# Reading an antibody interface on ribosomal protein bS6

A helix of small ribosomal subunit protein bS6 presents a glutamate to the heavy chain of an antibody Fv, the binder varied here. All structures and binding effects below are predictions from modelling, not measurements.

Target: MRHYEIVFMVHPDQSEQVPGMIERYTGAITEANGKIHRLEDWGRRQLAYPIQDLHKAHYVLMNVEAPAETIEELETAFRFNDAVLRNMVMRTKGAITEASPMAKAKDERDSRRGPAGDRSYDEANAEEIAE

Starting binder: VH: QVQLQQSDAELVKPGASVKISCKASGYKSEFNFMHWVKQKPEQGLEWIGYILSGSGIIKYNEKFKGKATLTADKSSSTAYMQLNSLTSEDSAVYFCKMAQSNYWGQGTTLTVSS VL: DIVMTQSQKFMSTSLGNRVSVTCKASQNRNLYVAWFQQKPGQSPKTLIYSENKRASGVPDRFTGSGSGTDFTLTINNVQSEDLAEYFCQQQSYVPYTFGGGTKLEIK

This is the structural model for those sequences.
């Protein structure tokens, strides 16, 4: 069992599939005796650069504990699902359970008047694990 | 091994509300999809909705919007479904199902009788 | 909504035979389809889920197949304990609709 952080990006017109995708991916992990430590649905977000002429994507964050072969199955599923535009899978040192900066920023915006600056979730955790 | 224990059968009058519980045990993740399913006698299954504990995400079958309200209590690992404004059409067996474990509760029979 | 149709409500077979329970979707949307077994007086039990995987403890004689709009649960070497009703469900698009069920009788 190793710890992973997974981010995947879904075509915005396919947002209705996201709950089913989360359910299937987390199900594969739990069937392999893995655990889900954090799960965040970030919704549709503006892309910094267009992907296939798209300016938005639906982002999902998962922090999991799973066998490496289960993670390989997930990565394969991402690559062959046309609805998944991009994915990132990174090993982490341990369980991450605390809400991400993106989730905290969204909660503050929803409880306040105006938009908060988007906090880029990228490099702090991305450098721990290579494919 | 995951177990889902639902609350006992209910006999209620039309117009009342009920709250059915589904307690999960043996599941160590704080995040689970808890689905609710309706089965009338001699009829098929209908998906009511789910609640994703930990995040508070809820989705309903549009048919049950306004009829059912899904909630969860993370501290007790218990999901709830409240059914409002009951009629005889709501008489059924209601199941909870945890998707991550592929496990079903034992069912809760609701009888709405005038 | 995606309608899942199980055109046969009843099927009858003998021990040891091979049986195919079919389920047809109203739309071709690259669906993930699950299969459930329900014995009289019991809760449903998951047989097949995501990518035609068998749930834990389900015998090898149960297999799921299909693509597009046509999905099949195959039961090889039918046993007496397979007396049950079988349901398909699409799990890709809300609402997650079920088929109407197929009751299997064993003679």
């Amino acid at each position: 069992m190793r710890h992973y952080e997974i981010v995947f990006m879904v075509h915005p017109d396919q947002s209705e599939q996201v709950p089913g995708m989360i359910e299937r991916y987390t199900g594969a992990i739990t069937e392999a005796n893995g655990k889900i430590h954090r799960l965040e649905d970030w919704g549709r977000r503006q892309l910094a650069y267009p992907i296939q002429d798209l300016h938005k994507a639906h982002y999902v964050l998962m922090n999991v504990e799973a066998p490496a072969e289960t993670i390989e199955e997930l990565e394969t599923a991402f690559r062959f699902n046309d609805a998944v535009l991009r994915n990132m899978v990174m090993r982490t040192k341990g369980a991450i359970t605390e809400a991400s900066p993106m989730a905290k920023a969204k909660d503050e915006r929803d409880s306040r008047r105006g938009p908060a600056g988007d906090r880029s979730y990228d490099e702090a955790n991305a450098e721990e694990i290579a494919e | 091994q995951v177990q889902l224990q639902q609350s006992d059968a209910e006999l209620v009058k039309p117009g009342a509300s009920v709250k059915i519980s589904c307690k999960a045990s043996g599941y160590k993740s704080e995040f689970n999809f808890m689905h609710w399913v309706k089965q009338k006698p001699e009829q098929g299954l209908e998906w009511i909705g789910y609640i994703l504990s930990g995040s508070g995400i809820i989705k309903y079958n549009e048919k049950f919007k306004g009829k059912a309200t899904l909630t969860a209590d993370k501290s007790s690992s218990t999901a709830y479904m409240q059914l409002n404004s009951l009629t005889s059409e709501d008489s059924a067996v209601y199941f909870c199902k945890m998707a991550q474990s592929n496990y079903w509760g034992q069912g809760t029979t609701l009888t709405v009788s005038s | 909504d995606i309608v899942m149709t199980q055109s046969q409500k009843f099927m009858s077979t003998s021990l040891g035979n091979r049986v195919s329970v079919t389920c047809k979707a109203s739309q071709n949307r690259n669906l993930y389809v699950a299969w459930f077994q329900q014995k009289p007086g019991q809760s449903p039990k998951t047989l097949i889920y995501s990518e035609n995987k068998r749930a834990s403890g389900v015998p090898d004689r149960f297999t799921g197949s299909g693509s597009g709009t046509d999905f099949t649960l195959t039961i090889n070497n039918v046993q007496s304990e397979d007396l049950a009703e079988y349901f398909c469900q699409q799990q890709s698009y809300v609402p997650y609709t079920f088929g109407g069920g197929t009751k299997l009788e064993i003679k």

Numbering is sequential along each chain, and binder residues are marked heavy or light. Each trial mutates the incumbent, the best design so far, and is compared with it.

## Trial 1: light Y32F

Light Y32, in CDR-L1, packs against target R24. Is Y32F predicted to strengthen or weaken binding?

Prediction: It weakens binding, and no reliable pose emerges. Only the hydroxyl is removed, so that group may matter, although the contacts do not show how.

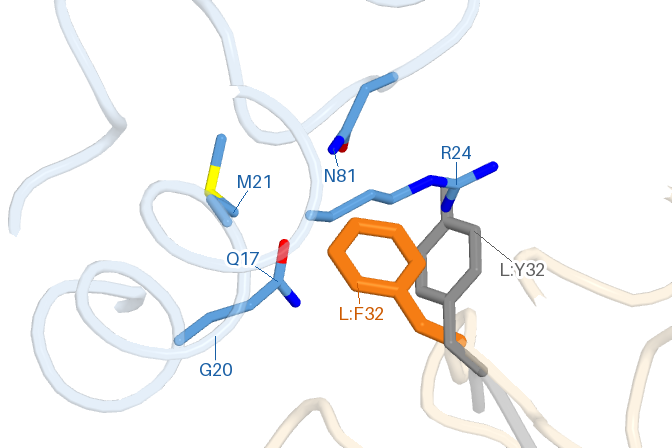
Light Y32F near target R24 and N81, with the old side chain gray, the new one orange and target residues blue. These views use one predicted model apiece and draw its polar contacts as dashes; the discussion ignores those that don't recur across predictions.

## Trial 2: heavy S55L/I57M

In CDR-H2, heavy S55 grazes target L39 and heavy I57 lies against target D41. Does S55L/I57M help, hurt or do neither?

Prediction: Neutral, so the incumbent stays. Heavy L55 packs against L39 and heavy M57 against D41, but the pose shifts. Heavy L52 loses L39, light S50 loses R24, and light Y96 loses its hydrogen bond to G20, perhaps cancelling any gain.

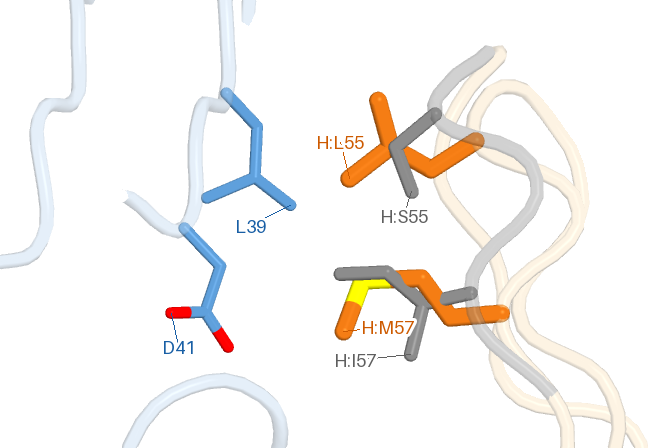
Heavy S55L/I57M beside target L39 and D41.

## Trial 3: heavy F31W/L52A

Heavy F31, in CDR-H1, covers target I36, H37, R38 and L39, while heavy L52, in CDR-H2, also meets L39. Does F31W/L52A outperform the incumbent?

Prediction: No, it underperforms, and its placement is uncertain. The larger ring or the loss of leucine's hydrophobic contact could be responsible.

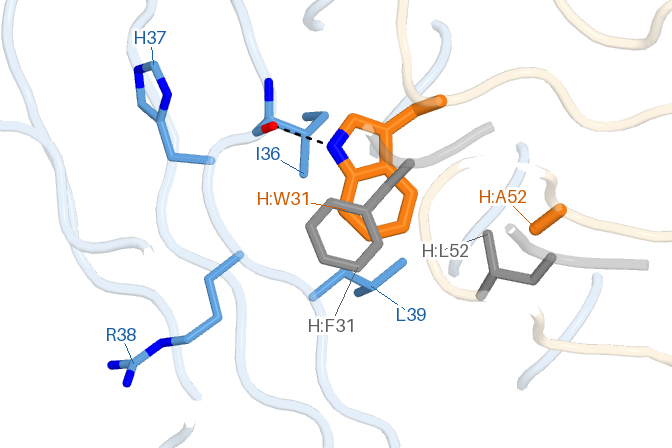
Heavy F31W/L52A beside target I36, H37, R38 and L39.

## Trial 4: heavy F33L

Heavy F33, in CDR-H1, rests on target I22 and E23. How does F33L affect binding strength?

Prediction: Strength decreases, with no dependable pose. Leucine is hydrophobic too, but probably cannot reproduce the flat ring's fit against the helix.

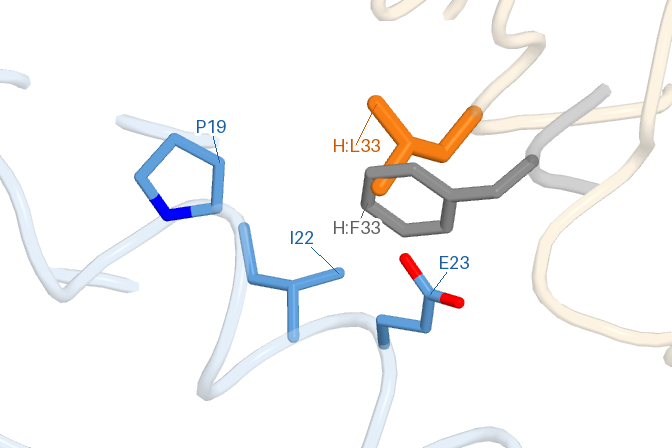
Heavy F33L near target P19, I22 and E23.

## Trial 5: light Y96P

Light Y96, in CDR-L3, hydrogen-bonds to the backbone of target G20. Should Y96P strengthen or weaken binding?

Prediction: It weakens binding and leaves the pose unresolved. Proline restricts the backbone and lacks an amide hydrogen, so it may distort the loop.

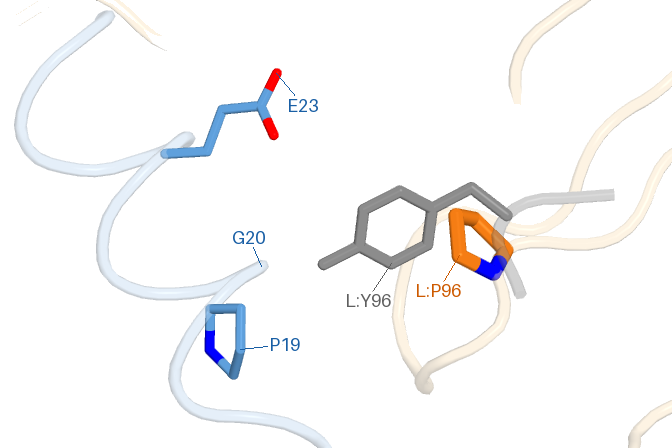
Light Y96P near target P19, G20 and E23.

## Trial 6: heavy F33Y

Heavy F33 packs against target I22 and E23. Is F33Y helpful, harmful or neutral?

Prediction: Harmful, with no trustworthy pose. The ring survives, so the added hydroxyl may be crowded or buried without a partner.

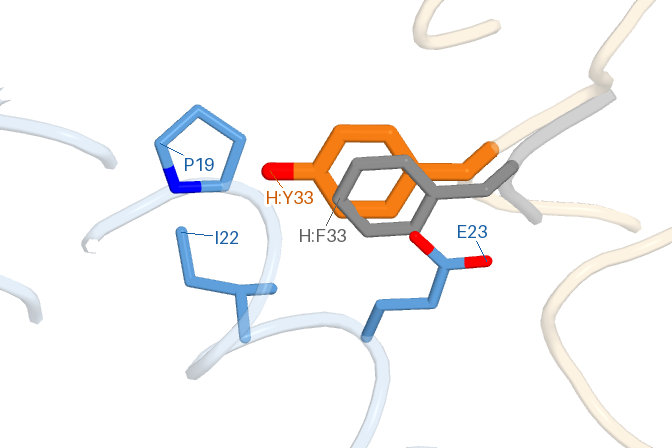
Heavy F33Y, laid onto the earlier design's pose, near target I22 and E23.

## Trial 7: heavy E30D/F31W

In CDR-H1, heavy E30 makes no lasting contact, while heavy F31 spans target I36 through L39. Does E30D/F31W beat the incumbent?

Prediction: No, it is on par and is not kept. Heavy D30 brushes I36, and heavy W31 covers I36, R38 and L39. Heavy Q100 gains contact with R24 as light S50 loses it. Tryptophan seems tolerable here, casting suspicion on L52A in trial 3, though neither pair isolates it.

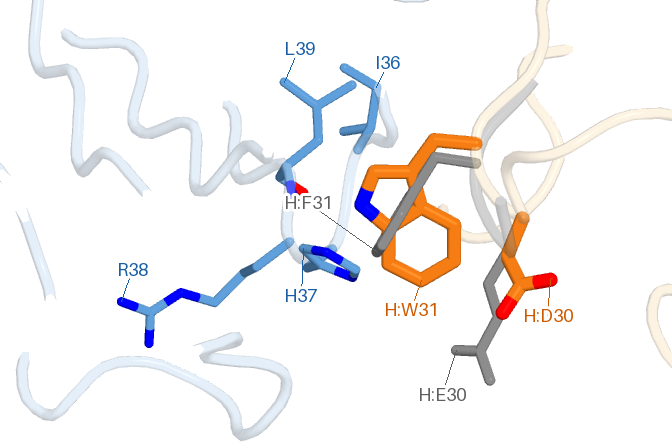
Heavy E30D/F31W beside target I36, H37, R38 and L39.

## Trial 8: light R29T

Light R29, in CDR-L1, forms a salt bridge with target E16. What does R29T do to binding strength?

Prediction: Strength increases, and this becomes the incumbent. Light T29 has no persistent target contact, and heavy F31 loses R38. The contacts do not explain the gain, though exposed salt bridges often contribute little because water competes for both charges.

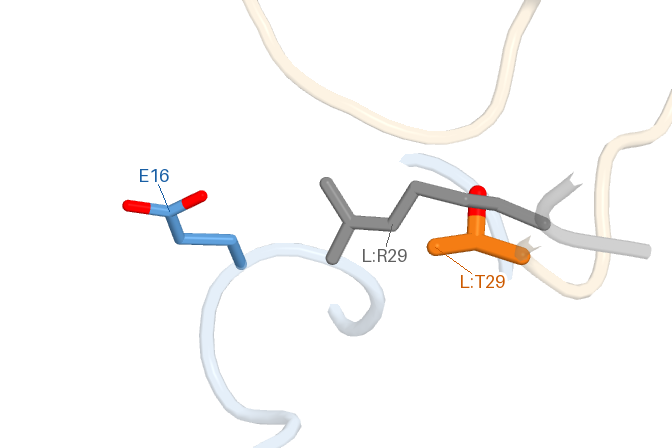
Light R29T near target E16.

## Trial 9: heavy F33W, light Y32F

Heavy F33 touches target I22 and E23, and light Y32 touches target R24. Does F33W/Y32F strengthen or weaken binding?

Prediction: It weakens binding greatly, and no convincing pose forms. Y32F is already unfavorable alone; tryptophan may add crowding, but its share is not isolated.

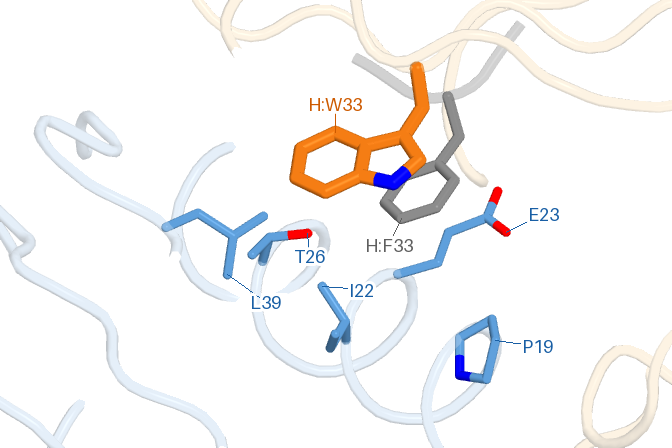
Heavy F33W near target I22, E23 and T26.

## Trial 10: light Y32H

Light Y32 lies against target R24. Does Y32H help, hurt or change nothing?

Prediction: It hurts, leaving the pose in doubt. Histidine offers a polar ring, but probably lacks tyrosine's reach and packing surface.

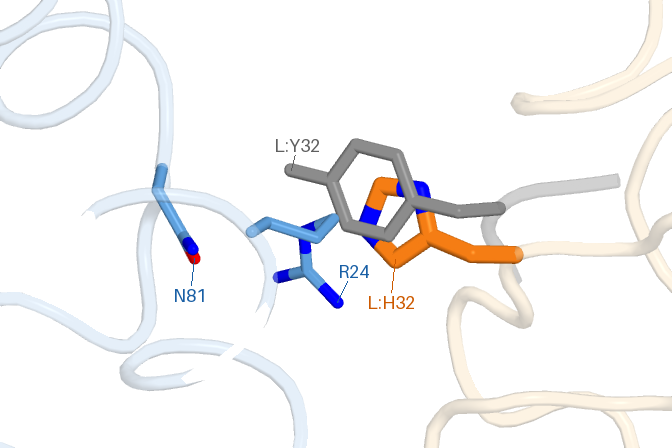
Light Y32H near target R24 and N81.

## Trial 11: light Y49K

Light Y49, a framework residue, packs against and hydrogen-bonds to target E31. Does Y49K outperform the incumbent?

Prediction: No, they are about level, so tyrosine stays. Light K49 forms a salt bridge with E31, apparently an even trade for the ring's contacts.

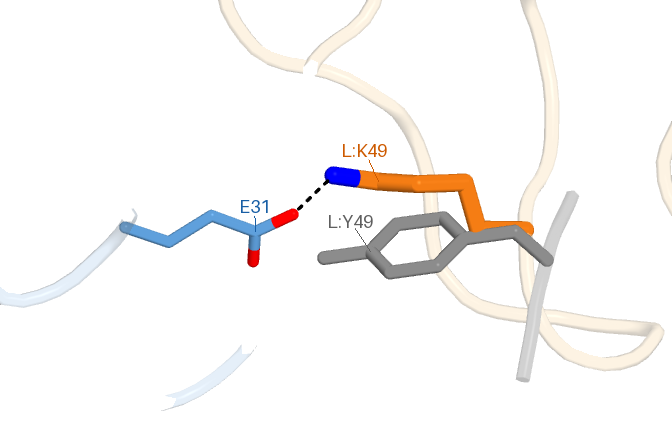
Light Y49K beside target E31.

## Trial 12: light Y32E

Light Y32 sets its ring against target R24. How does Y32E affect binding strength?

Prediction: Strength falls sharply, with no settled pose. Glutamate could in principle pair with arginine, but charge seems a poor substitute for tyrosine's shape.

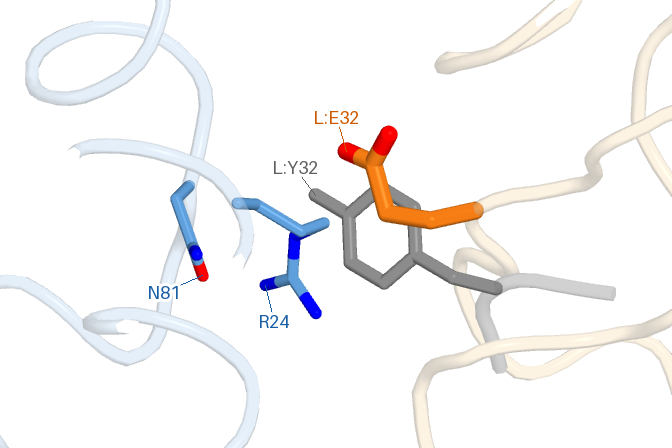
Light Y32E near target R24 and N81.

## Trial 13: heavy F33L, light Y32K

Heavy F33 meets target I22 and E23, while light Y32 meets target R24. Should F33L/Y32K strengthen or weaken binding?

Prediction: It weakens binding severely, and the pose is unreliable. F33L is unfavorable alone, and lysine may add repulsion from R24 while removing another ring.

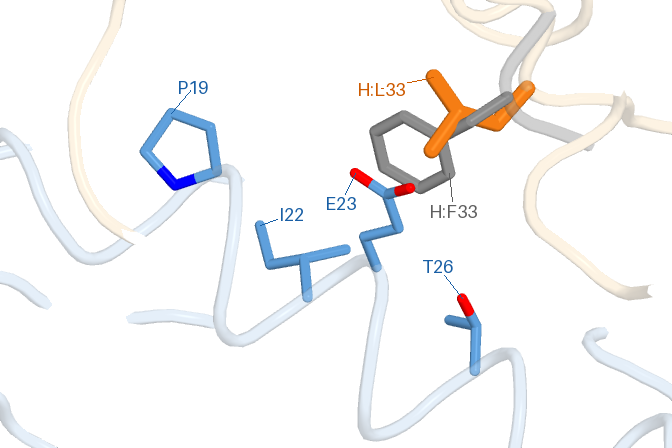
Heavy F33L, laid onto the earlier design's pose, near target I22 and E23.

## Trial 14: light Q91T/Y96L

In the incumbent's CDR-L3, light Q91 skims target G20 and R24, and light Y96 now only grazes target P19, G20 and E23. Is Q91T/Y96L helpful, harmful or neutral?

Prediction: Helpful, and both mutations carry forward. Light T91 keeps the faint contacts, while light L96 makes none consistently. Light V94 gains a backbone-to-backbone hydrogen bond with E16, and heavy F31 regains R38. The smaller side chains may let the loop settle, but neither earns credit alone.

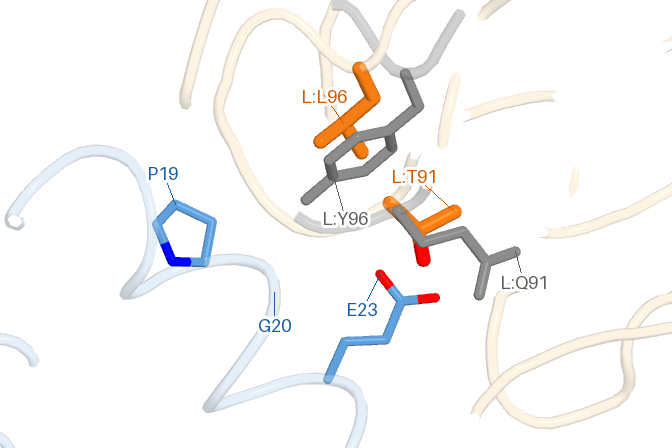
Light Q91T/Y96L near target P19, G20 and E23.

## Trial 15: light S92D

Light S92, in CDR-L3, lightly touches target E16, Q17, G20 and R24. Does S92D outperform the incumbent?

Prediction: No, it underperforms badly, without a credible pose. Aspartate may be too bulky here or be repelled by E16, despite the nearby R24.

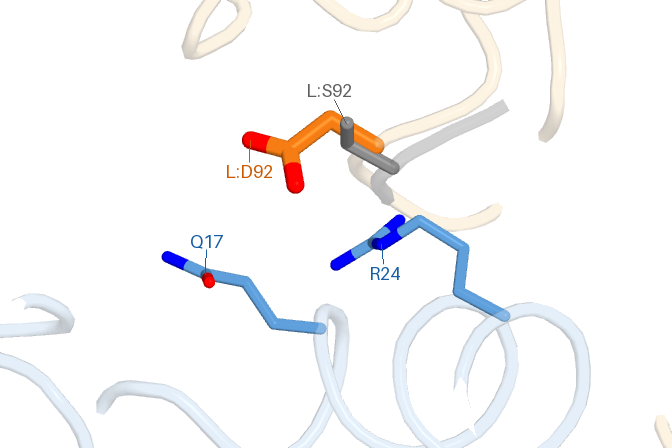
Light S92D near target Q17 and R24.

## Trial 16: heavy A99Q, light L96F

Heavy A99, in CDR-H3, packs against target E23, while light L96 has no stable contact. What does A99Q/L96F do to binding strength?

Prediction: Strength increases, giving a new incumbent. Heavy Q99 retains the packing and hydrogen-bonds to T26 and the E23 backbone. Light F96 lies against P19 and G20, where glycine leaves room for a ring. Either mutation or both could explain the gain.

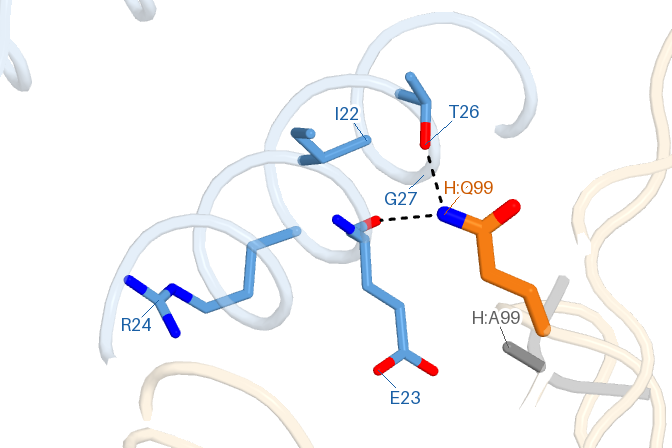
Heavy A99Q near target E23 and T26.

## Trial 17: heavy F31R

Heavy F31 now packs against target I36, H37 and R38. Is F31R expected to strengthen or weaken binding?

Prediction: It strengthens binding and is kept. Heavy R31 only brushes T30, I36 and H37, while heavy I57 gains packing against I22 and L39. Giving up the ring may let CDR-H2 seat better.

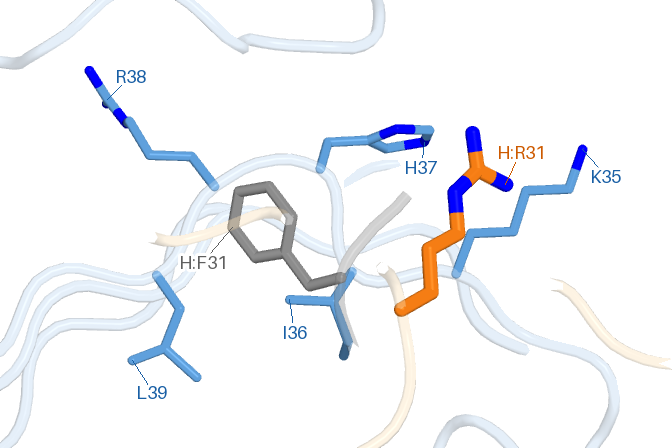
Heavy F31R near target I36, H37 and R38.

## The final design

The best design carries heavy F31R/A99Q and light R29T/Q91T/Y96F. It is predicted to bind far better than the start, with moderate confidence in its interface.

Final binder: VH: QVQLQQSDAELVKPGASVKISCKASGYKSERNFMHWVKQKPEQGLEWIGYILSGSGIIKYNEKFKGKATLTADKSSSTAYMQLNSLTSEDSAVYFCKMQQSNYWGQGTTLTVSS VL: DIVMTQSQKFMSTSLGNRVSVTCKASQNTNLYVAWFQQKPGQSPKTLIYSENKRASGVPDRFTGSGSGTDFTLTINNVQSEDLAEYFCQQTSYVPFTFGGGTKLEIK

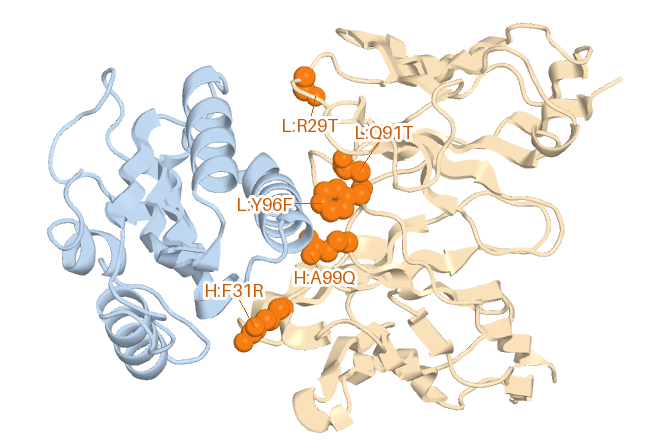
The final complex, with the target pale blue, the binder pale orange and side chains that differ from the start as orange spheres.

## What this target wants

The predictions favor aromatic packing along the helix from target P19 to R24. Keep phenylalanine at heavy 33 against I22 and E23, and tyrosine at light 32 against R24; every variant changing either fares worse. Phenylalanine at light 96 suits P19 and G20, and glutamine at heavy 99 supplies hydrogen bonds, though their benefit is seen only jointly.

In the final model, heavy H35 hydrogen-bonds to target E23, heavy Y50 to the P19 backbone, heavy N32 to T30, and light Y93 to Q14 and Q17; none is tested by mutation. Hydrophobic heavy L52 and I57 cover target L39.

The edges appear more forgiving: predictions prefer threonine at light 29 and arginine at heavy 31 despite fewer direct contacts, and accept tyrosine or lysine at light 49. They disfavor proline at light 96, aspartate at light 92, and trading the ring at light 32 for a charge.